Q: What are the two proteins here?

A: The target is a Peptidase C-terminal archaeal/bacterial domain-containing protein from a Verrucomicrobiota bacterium, and the sequence shown may be only one domain of it. The binder is a 78-residue minibinder. No one has measured affinity for any design below: structures and binding outcomes alike are computed predictions.

Target sequence: MREDYWGGDLGSGEKKAVRQQLFKGNEYWFWLGTEVDKAKVSVHVYDSDGKLAEEPDSWEKGHFAAAHVIPKATGSYFIIVSVEQSPEERTHWALVYGFR

Starting binder sequence: MWHYRVLASDGGFEATVHVRAKRKDADGEFIFVVKVTLRRNGRRKTVSFKVRAKDDDDSPPKIFREILAAVIRVLRRQ

Predicted starting complex, target first:
């Protein structure tokens, strides 16, 4: 079973941490979304020391959010996914990341 | 070119993304062909989209929206 398989949904105020190996020399974006129009979500990325690792052009916009990461070091990073509020008791979400 | 991966919210769900750029015309715009392969409980489905963008810096927000819509649509069928 893959331990990086992230399942389920989130209730309002709940968070989920996704651990991801990121490499210095690459550029990453993490996009979080839900189809629940009135939900508010957030995504933030921290390095292994717990320091915020995202670039200032990261953003949140209602039921979508994105974090831009240019790692200073290769290592484990933690992507924190949150459903901050939602009209639904449980809100399905998806996280997409891109890199180059 | 950007490479995309999906980390879906359903633990029985896996998605992979392939993106291919195809130059459309003399205007210099690209058509990005995006294929999302969704695997769940041993079953597999591929959904395909075309996204027009000016370059590889313009393409990610447009491609992201299509990938997200496809993944969430599958999740809602549970």
């Amino acid at each position: 079973m893959r331990e990086d398989y992230w399942g389920g949904d989130l209730g309002s105020g709940e968070k989920k941490a996704v651990r991801q190996q990121l490499f210095k020399g690459n550029e990453y974006w993490f996009w979080l979304g839900t189809e629940v129009d009135k939900a508010k979500v957030s995504v933030h990325v921290y390095d292994s020391d717990g320091k915020l690792a995202e670039e200032p052009d990261s953003w949140e916009k209602g039921h979508f959010a994105a974090a831009h990461v240019i790692p200073k070091a290769t290592g484990s990073y933690f992507i924190i996914v949150s459903v901050e509020q939602s009209p639904e008791e449980r809100t399905h979400w998806a996280l997409v990341y891109g890199f180059r | 070119m950007w490479h995309y991966r999906v980390l879906a919210s359903d633990g029985g769900f896996e998605a992979t993304v392939h993106v291919r750029a195809k130059r459309k015309d003399a205007d210099g715009e690209f058509i990005f062909v995006v294929k999302v392969t969704l695997r769940r409980n041993g079953r597999r489905k591929t959904v395909s989209f075309k996204v027009r963008a000016k370059d590889d810096d313009d393409s990610p927000p447009k491609i992201f929206r299509e990938i997200l819509a496809a993944v969430i649509r599958v999740l809602r069928r549970q």

Q: Where does the binder sit, and what does it touch at the start?

A: It uses its first strand and a helix in its second half. The strand runs beside the target's L95 to F99 stretch, with binder H3, R5 and L7 each making backbone-to-backbone hydrogen bonds there. Binder W2 covers target E27, W29, G98, F99 and R100. On the helix, binder D56 and D57 form salt bridges with target R100, while F64, I67, L68, V71 and I72 lie over a mostly greasy surface that includes target W31, F64, A94 and V96. Both chains have an F64, so watch whose is meant. This start is the first working design.

Q: Binder D10 is in the loop after the first strand and has no lasting contact with the target. If you can, please tell me: with the D10Q variant, is the binder predicted to become less sticky toward the target?

A: No, about equally sticky, so the working design stays as it is. The new Q10 only brushes target Y5, G7 and G8. Trading a charge for a neutral polar group probably matters little where contact is this light.

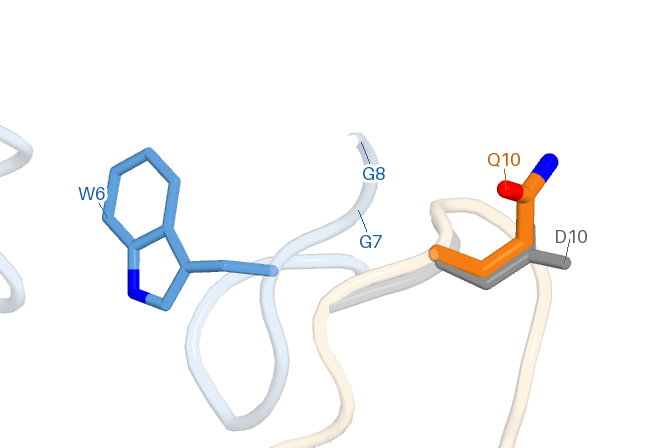
D10Q in close-up: the old side chain is gray, the new one orange, and target residues W6, G7 and G8 are blue. Dashes in these pictures mark polar contacts in a single prediction; only those that persist from model to model count as bonds in the text.

Q: Binder A8, near the end of the first strand, just grazes target W6. Sorry for my English, but I want to ask: after the A8T mutation, is the predicted binding going down?

A: No, it goes up, and A8T joins the working design. T8 lightly meets target W93 and A94. Nearby, binder L7 moves its side chain from target L95 and Y97 to V18 and W93, binder S9 gains contact with target G8, and binder I72 leaves A94. Threonine is larger than alanine, which may help it reach this edge.

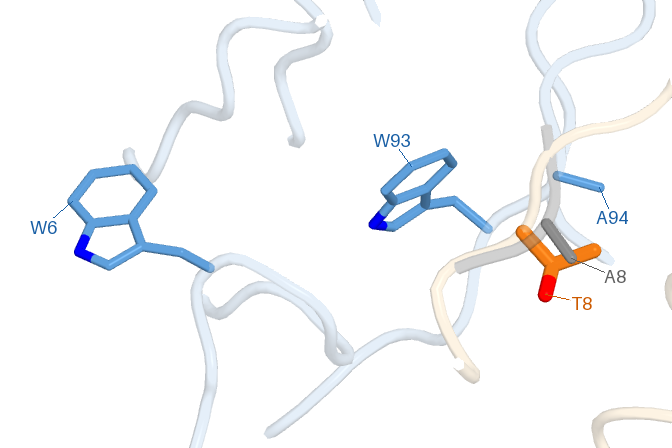
A8T in close-up, with target residues W6, W93 and A94.

Q: Binder R73 is on the helix, without a lasting target contact. Is predicted binding better after R73Y, or not?

A: Not; it is predicted to be worse, and R73 stays. Y73 makes only a glancing contact with target E35. Binder L7 swings back to target L95, leaving V18 and W93, and binder W2 loses Y28. Removing a positive charge near the acidic E35 may cost some attraction.

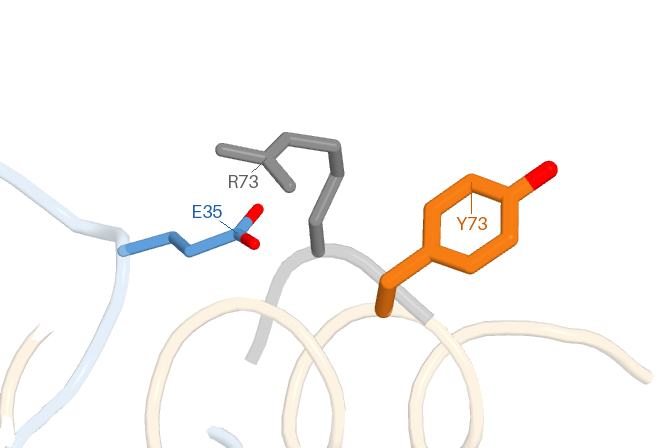
R73Y in close-up, with target residue E35.

Q: Binder H3 hydrogen-bonds through its backbone to target F99 and lies against it; binder I67, on the helix, rests on target V96. Is the H3F and I67L pair something I'd regret ordering, binding-wise?

A: Probably; binding is predicted to get worse, and neither mutation is kept. Yet F3 keeps both its backbone bond and its contact with F99, and L67 still meets V96. The visible losses are elsewhere: binder W2 leaves target Y28, and L7 trades V18 and W93 for L95. These contacts don't explain the drop, or say which mutation is behind it.

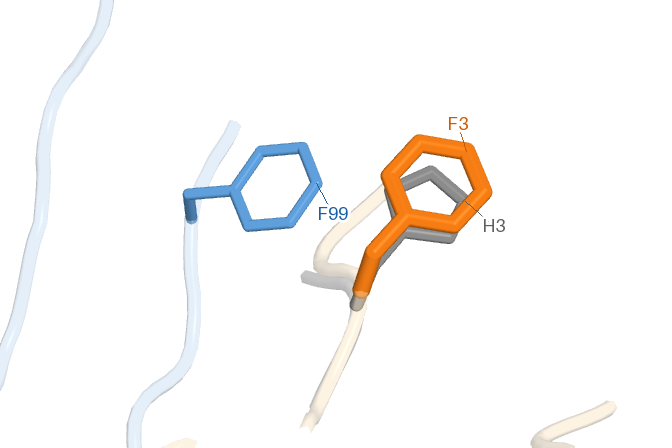
H3F in close-up, with target residue F99.

Q: Three mutations come together here: W2D, T8W and S9M. Binder W2 covers target E27, Y28, W29, G98, F99 and R100. T8 grazes W93 and A94. S9 touches G8, H92 and W93, with hydrogen bonds to H92 and W93. How would you describe the impact on predicted binding?

A: Strongly negative, most likely, so the working design is unchanged. The model gives no trustworthy placement for this variant, so its new contacts can't be read. Aspartate has none of tryptophan's broad aromatic surface, and methionine can't replace serine's polar side-chain bond, but the three effects can't be separated.

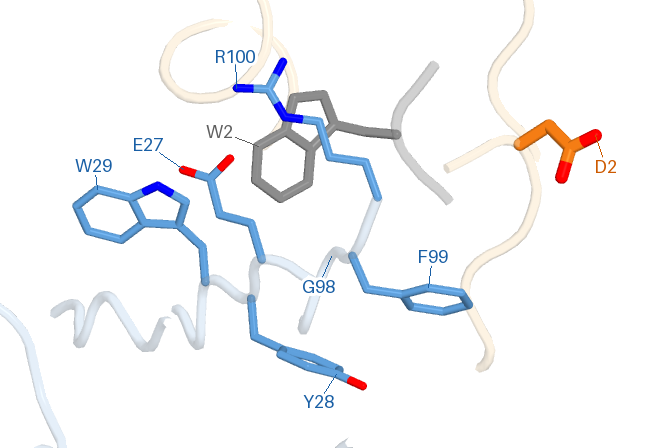
W2D in close-up, the variant laid onto the earlier design's pose, with target residues E27, Y28, W29, G98, F99 and R100.

Q: Now W2Y, S9T and R65W together. W2 and S9 have the contacts just described, and binder R65, on the helix, merely skims target W31. If you can, please tell me: is this binder predicted to become less sticky toward the target?

A: Yes, far less sticky, and none of the three is kept. Y2 still lies against target W29, G98, F99 and R100 and gains a hydrogen bond to W29, but loses E27 and Y28. T9 turns to target G7 and G8, giving up H92 and W93. W65 reaches target F64. Tyrosine's smaller ring may cover too little, though the shift at S9 could matter as much.

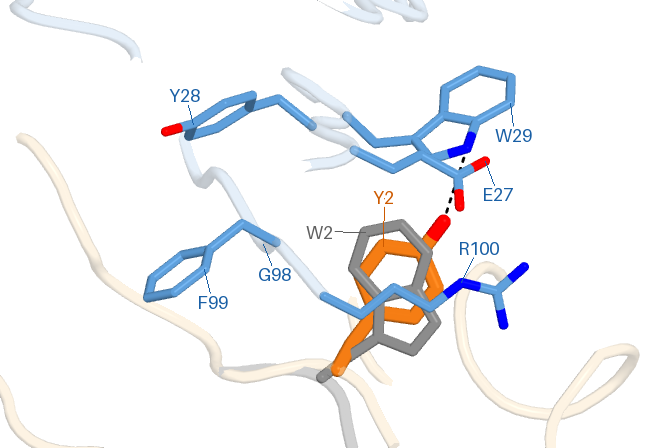
W2Y in close-up, with target residues E27, Y28, W29, G98, F99 and R100.

Q: Binder Y4, on the first strand, lies against target G98. Sorry for my English, but I want to ask: after the Y4K mutation, is the predicted binding going down?

A: Yes, a long way down, and Y4 stays. The variant has no reliable modelled pose, so what K4 might touch is unknown. Since this is the only mutation, the loss belongs to it. A charged lysine is probably a poor substitute for an aromatic ring beside so many greasy and aromatic target residues.

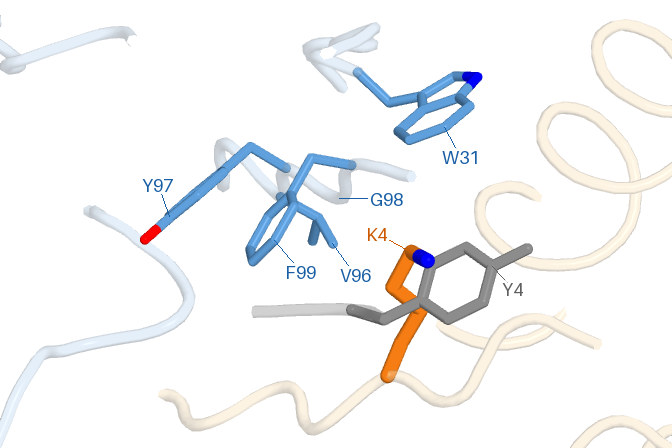
Y4K in close-up, with target residues W31, V96, Y97, G98 and F99.

Q: Binder L7 meets target V18 and W93 and has a backbone bond to L95. Binder F64, on the helix, spreads over target W29, W31, V96, Y97 and G98. Is predicted binding better after L7F with F64S, or not?

A: Not better; it is about unchanged, and the working design stays put. F7 keeps the backbone bond and now reaches target E3, D4, W6, L95 and Y97, while the small S64 keeps only W31 and V96. The larger ring at 7 may make up for what is lost at 64, but the pair can't show that.

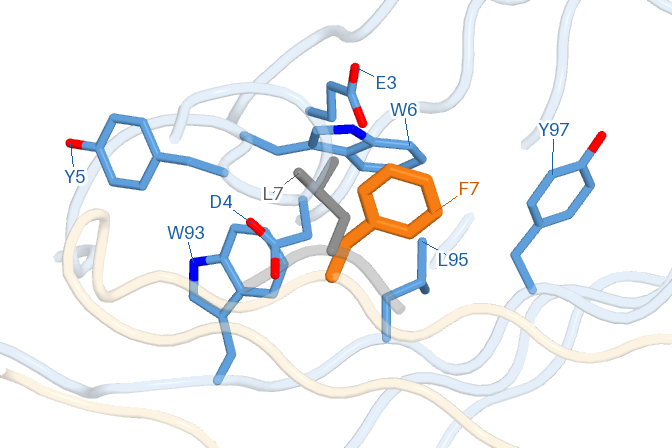
L7F in close-up, with target residues E3, D4, Y5, W6, W93, L95 and Y97.

Q: Binder P60, early in the helix, has no lasting contact; binder I72, farther along, lies against target G33, T34 and E35. Is P60A with I72L something I'd regret ordering, binding-wise?

A: No, it is predicted to improve binding, and both mutations enter the working design. A60 still touches nothing lasting. L72 keeps G33 and T34 but swaps the charged E35 for the nonpolar A94, a plausible match for a greasy side chain. Binder R65 also gains W31, and Q78 gains contact and a hydrogen bond with H92, while Y4 leaves G98. The two mutations can't be credited separately.

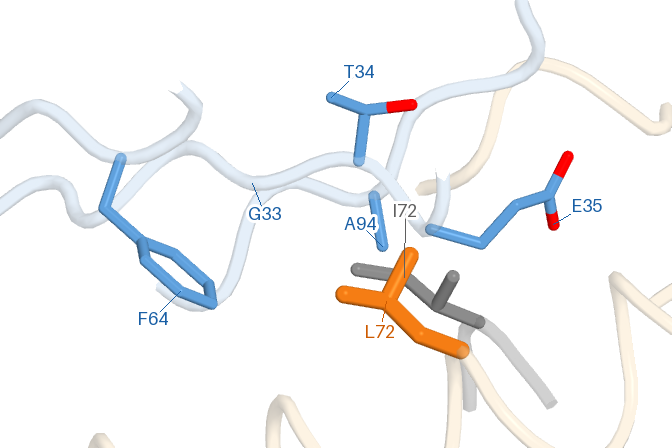
I72L in close-up, with target residues G33, T34, E35, F64 and A94.

Q: Binder G12 sits in the loop after the first strand, away from the target, and binder P61, on the helix, rests on target W31. How would you describe the impact of G12I with P61E on predicted binding?

A: Strongly negative, most likely, and neither is kept. I12 only brushes target Y5, and E61 still rests on W31. Binder R76 even gains a salt bridge with target E35, while T8 loses A94 and Q78 loses its bond to H92. These modest changes don't explain so large a drop.

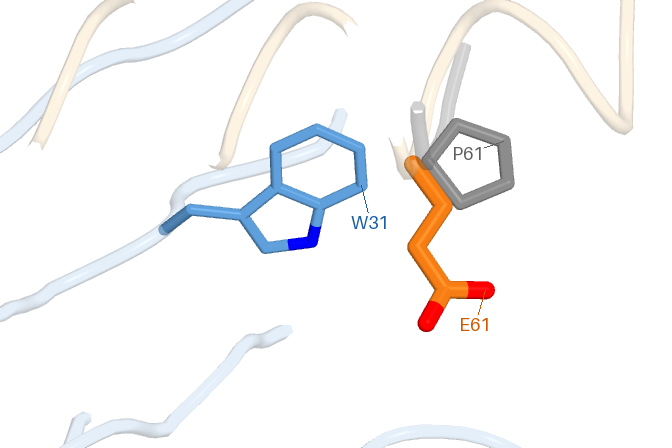
P61E in close-up, with target residue W31.

Q: Binder R5, on the first strand, has a backbone bond to target Y97, and its side chain lies along Y97 and F99. If you can, please tell me: with the R5V variant, is the binder predicted to become less sticky toward the target?

A: Yes, less sticky, so R5 remains. V5 keeps the backbone bond and the touch on Y97 but loses F99, and binder T8 loses A94. Those are small changes, and the contacts alone don't settle why binding should suffer.

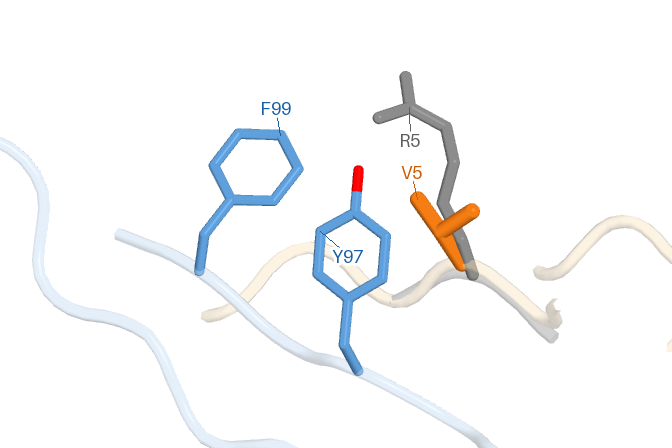
R5V in close-up, with target residues Y97 and F99.

Q: The same R5 becomes glycine in R5G, alongside P61E and R65I; binder P61 and R65 both rest on target W31. Sorry for my English, but I want to ask: is the predicted binding going down?

A: No, it stays about level, and the working design doesn't change. G5 keeps only the backbone bond to Y97. E61 remains on W31, and I65 touches both W31 and target F64, while binder Q78 leaves H92. A greasy isoleucine beside two aromatic residues may offset losses elsewhere, but the three mutations can't be untangled.

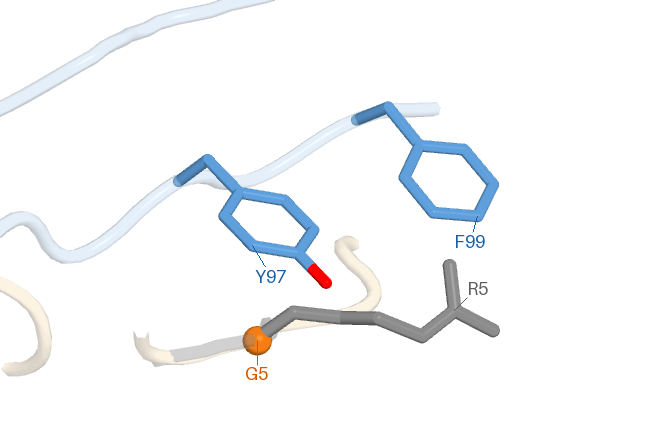
R5G in close-up, with target residues Y97 and F99.

Q: R5G returns, now with D10E and F64A. R5 touches Y97 and F99 as before, D10 touches nothing lasting, and binder F64 covers target W29, W31, V96, Y97 and G98. Is predicted binding better, or not?

A: Better, yes, and all three mutations join the working design. G5 keeps its backbone bond, E10 stays free of the target, and A64 touches only W31. Binder Y4 and A60 now reach W31 too, and R65 shifts from W31 to target F64. P61 leaves W31, and Q78 loses its bond to H92. The smaller alanine may leave room for neighbors around W31, though the gain belongs to the trio.

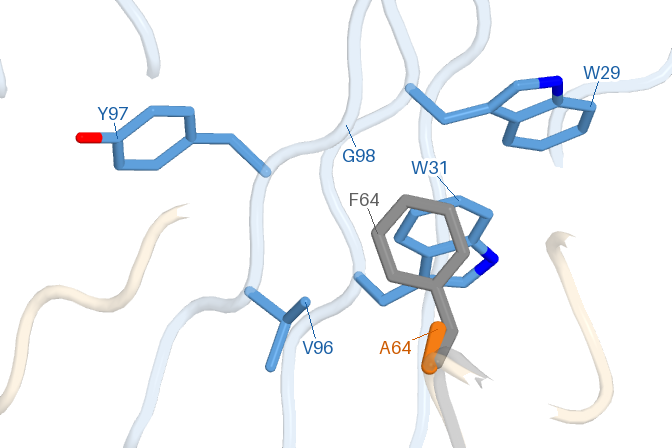
F64A in close-up, with target residues W29, W31, V96, Y97 and G98.

Q: Binder L68, mid-helix, touches target W31, L32, G33, F64, A94 and V96. Is L68I something I'd regret ordering, binding-wise?

A: Probably; binding is predicted to get worse, and L68 stays. I68 keeps every one of those contacts except A94. Binder L72 trades G33 for H92, and D56 loses its salt bridge with R100. Leucine and isoleucine are equally greasy, so the difference in side-chain shape is the likelier cause.

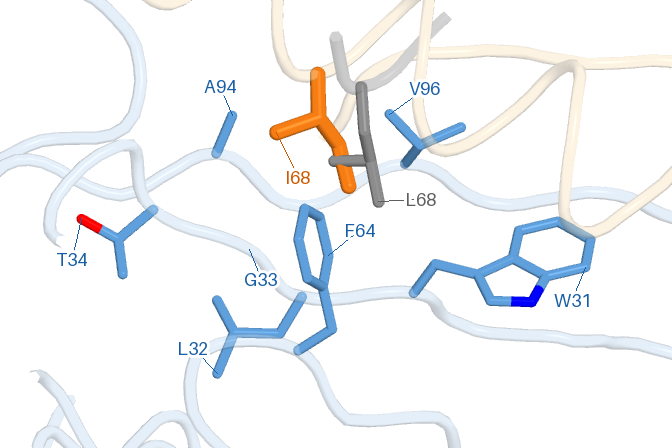
L68I in close-up, with target residues W31, L32, G33, T34, F64, A94 and V96.

Q: Here G5K, E10D and A64F come together. Binder G5 has just its backbone bond to target Y97, E10 touches nothing lasting, and A64 rests on W31. How would you describe the impact on predicted binding?

A: Negative, most likely, so the working design holds. K5 keeps the bond and adds contact with Y97, D10 stays free, and F64 again spreads over W29, W31, V96, Y97 and G98. But binder Y4 and A60 lose W31, and D56 loses its salt bridge with R100. The bulky ring may crowd its neighbors, though the lysine could share the blame.

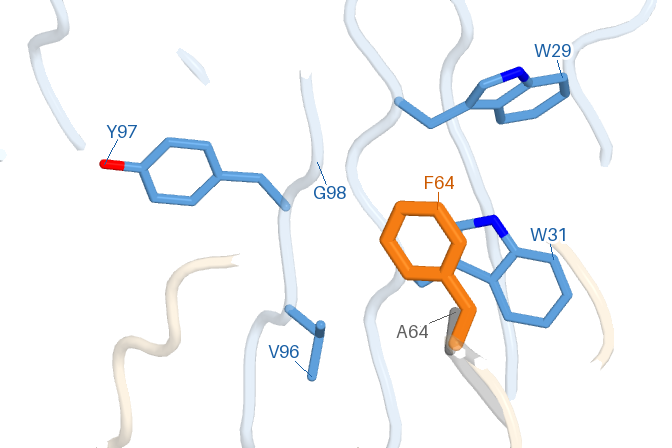
A64F in close-up, with target residues W29, W31, V96, Y97 and G98.

Q: Next, E10R, V71I and R77S. Binder E10 and R77 have no lasting contact, and V71, on the helix, lies against target A94. If you can, please tell me: is this binder predicted to become less sticky toward the target?

A: Yes, less sticky, and none is kept. R10 gains a salt bridge with target D9, I71 still meets A94, and S77 touches nothing lasting. Binder S9 swaps its hydrogen bond to H92 for one to D9, and L75 gains H92. The new charge pair evidently doesn't make up for the rest in the model, but the contacts don't show which mutation costs most.

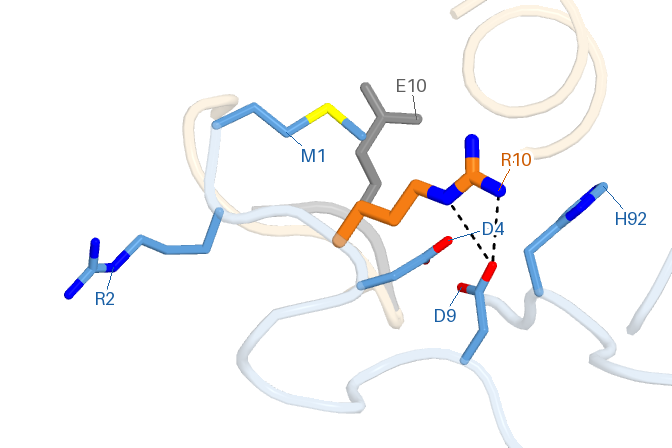
E10R in close-up, with target residues M1, R2, D4, D9 and H92.

Q: Last, L68I again, with D57T. Binder D57 has a salt bridge with target R100, and L68 has the six contacts listed earlier. Sorry for my English, but I want to ask: is the predicted binding going down?

A: Yes, it goes down, and the working design stands. T57 keeps only a hydrogen bond to R100, and I68 again misses A94. Binder L72 swaps G33 for H92, and S9 no longer rests on H92. A neutral threonine can't match aspartate's charge attraction to R100, but L68I alone was already predicted to hurt, so D57T's share is unclear.

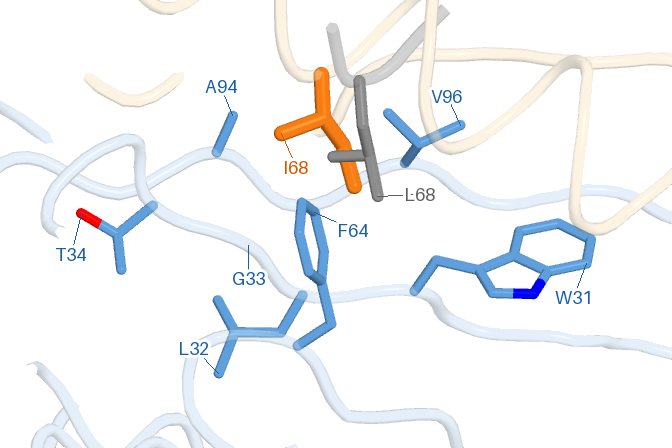
L68I in close-up, with target residues W31, L32, G33, T34, F64, A94 and V96.

Q: So which design comes out on top?

A: The working design built from A8T, then P60A with I72L, then R5G with D10E and F64A. It is predicted to bind far better than the start, with a confidently modelled interface.

Final binder sequence: MWHYGVLTSEGGFEATVHVRAKRKDADGEFIFVVKVTLRRNGRRKTVSFKVRAKDDDDSAPKIAREILAAVLRVLRRQ

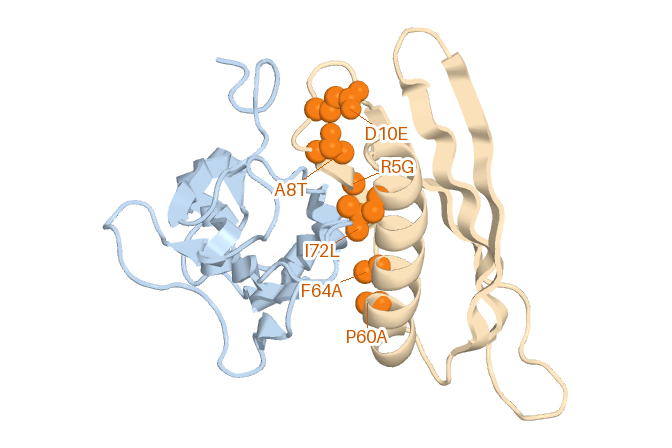
The whole final complex, target pale blue and binder pale orange, with the side chains that differ from the start as orange spheres.

Q: What does this target want from a binder?

A: The predictions favor a strand that pairs, backbone to backbone, with target L95, Y97 and F99, and a helix whose greasy side lies over W31, F64, A94 and V96.

On the strand, position 4 wants an aromatic ring; lysine there, tested alone, is predicted to be ruinous. Position 2 seems to want tryptophan, and position 9 serine, but their replacements were only tried in groups. Position 8 favors threonine over alanine, shown by a single mutation. Position 5 works mainly through its backbone: glycine is accepted in company, while valine alone is predicted to hurt. Position 7 suits a greasy side chain.

On the helix, position 68 favors leucine over isoleucine, and leucine at 72 came with a gain shared with P60A. Position 64 seems better small: alanine arrived with an improvement, and restoring phenylalanine came with a loss, both times in company. Acids at 56 and 57 suit the positive R100, and position 73 is better left as arginine than made tyrosine.

What to avoid is a charge in place of the ring at position 4, bulk at 64 that may crowd W31, and trust in contact alone: several variants gained contacts and were still predicted to bind worse.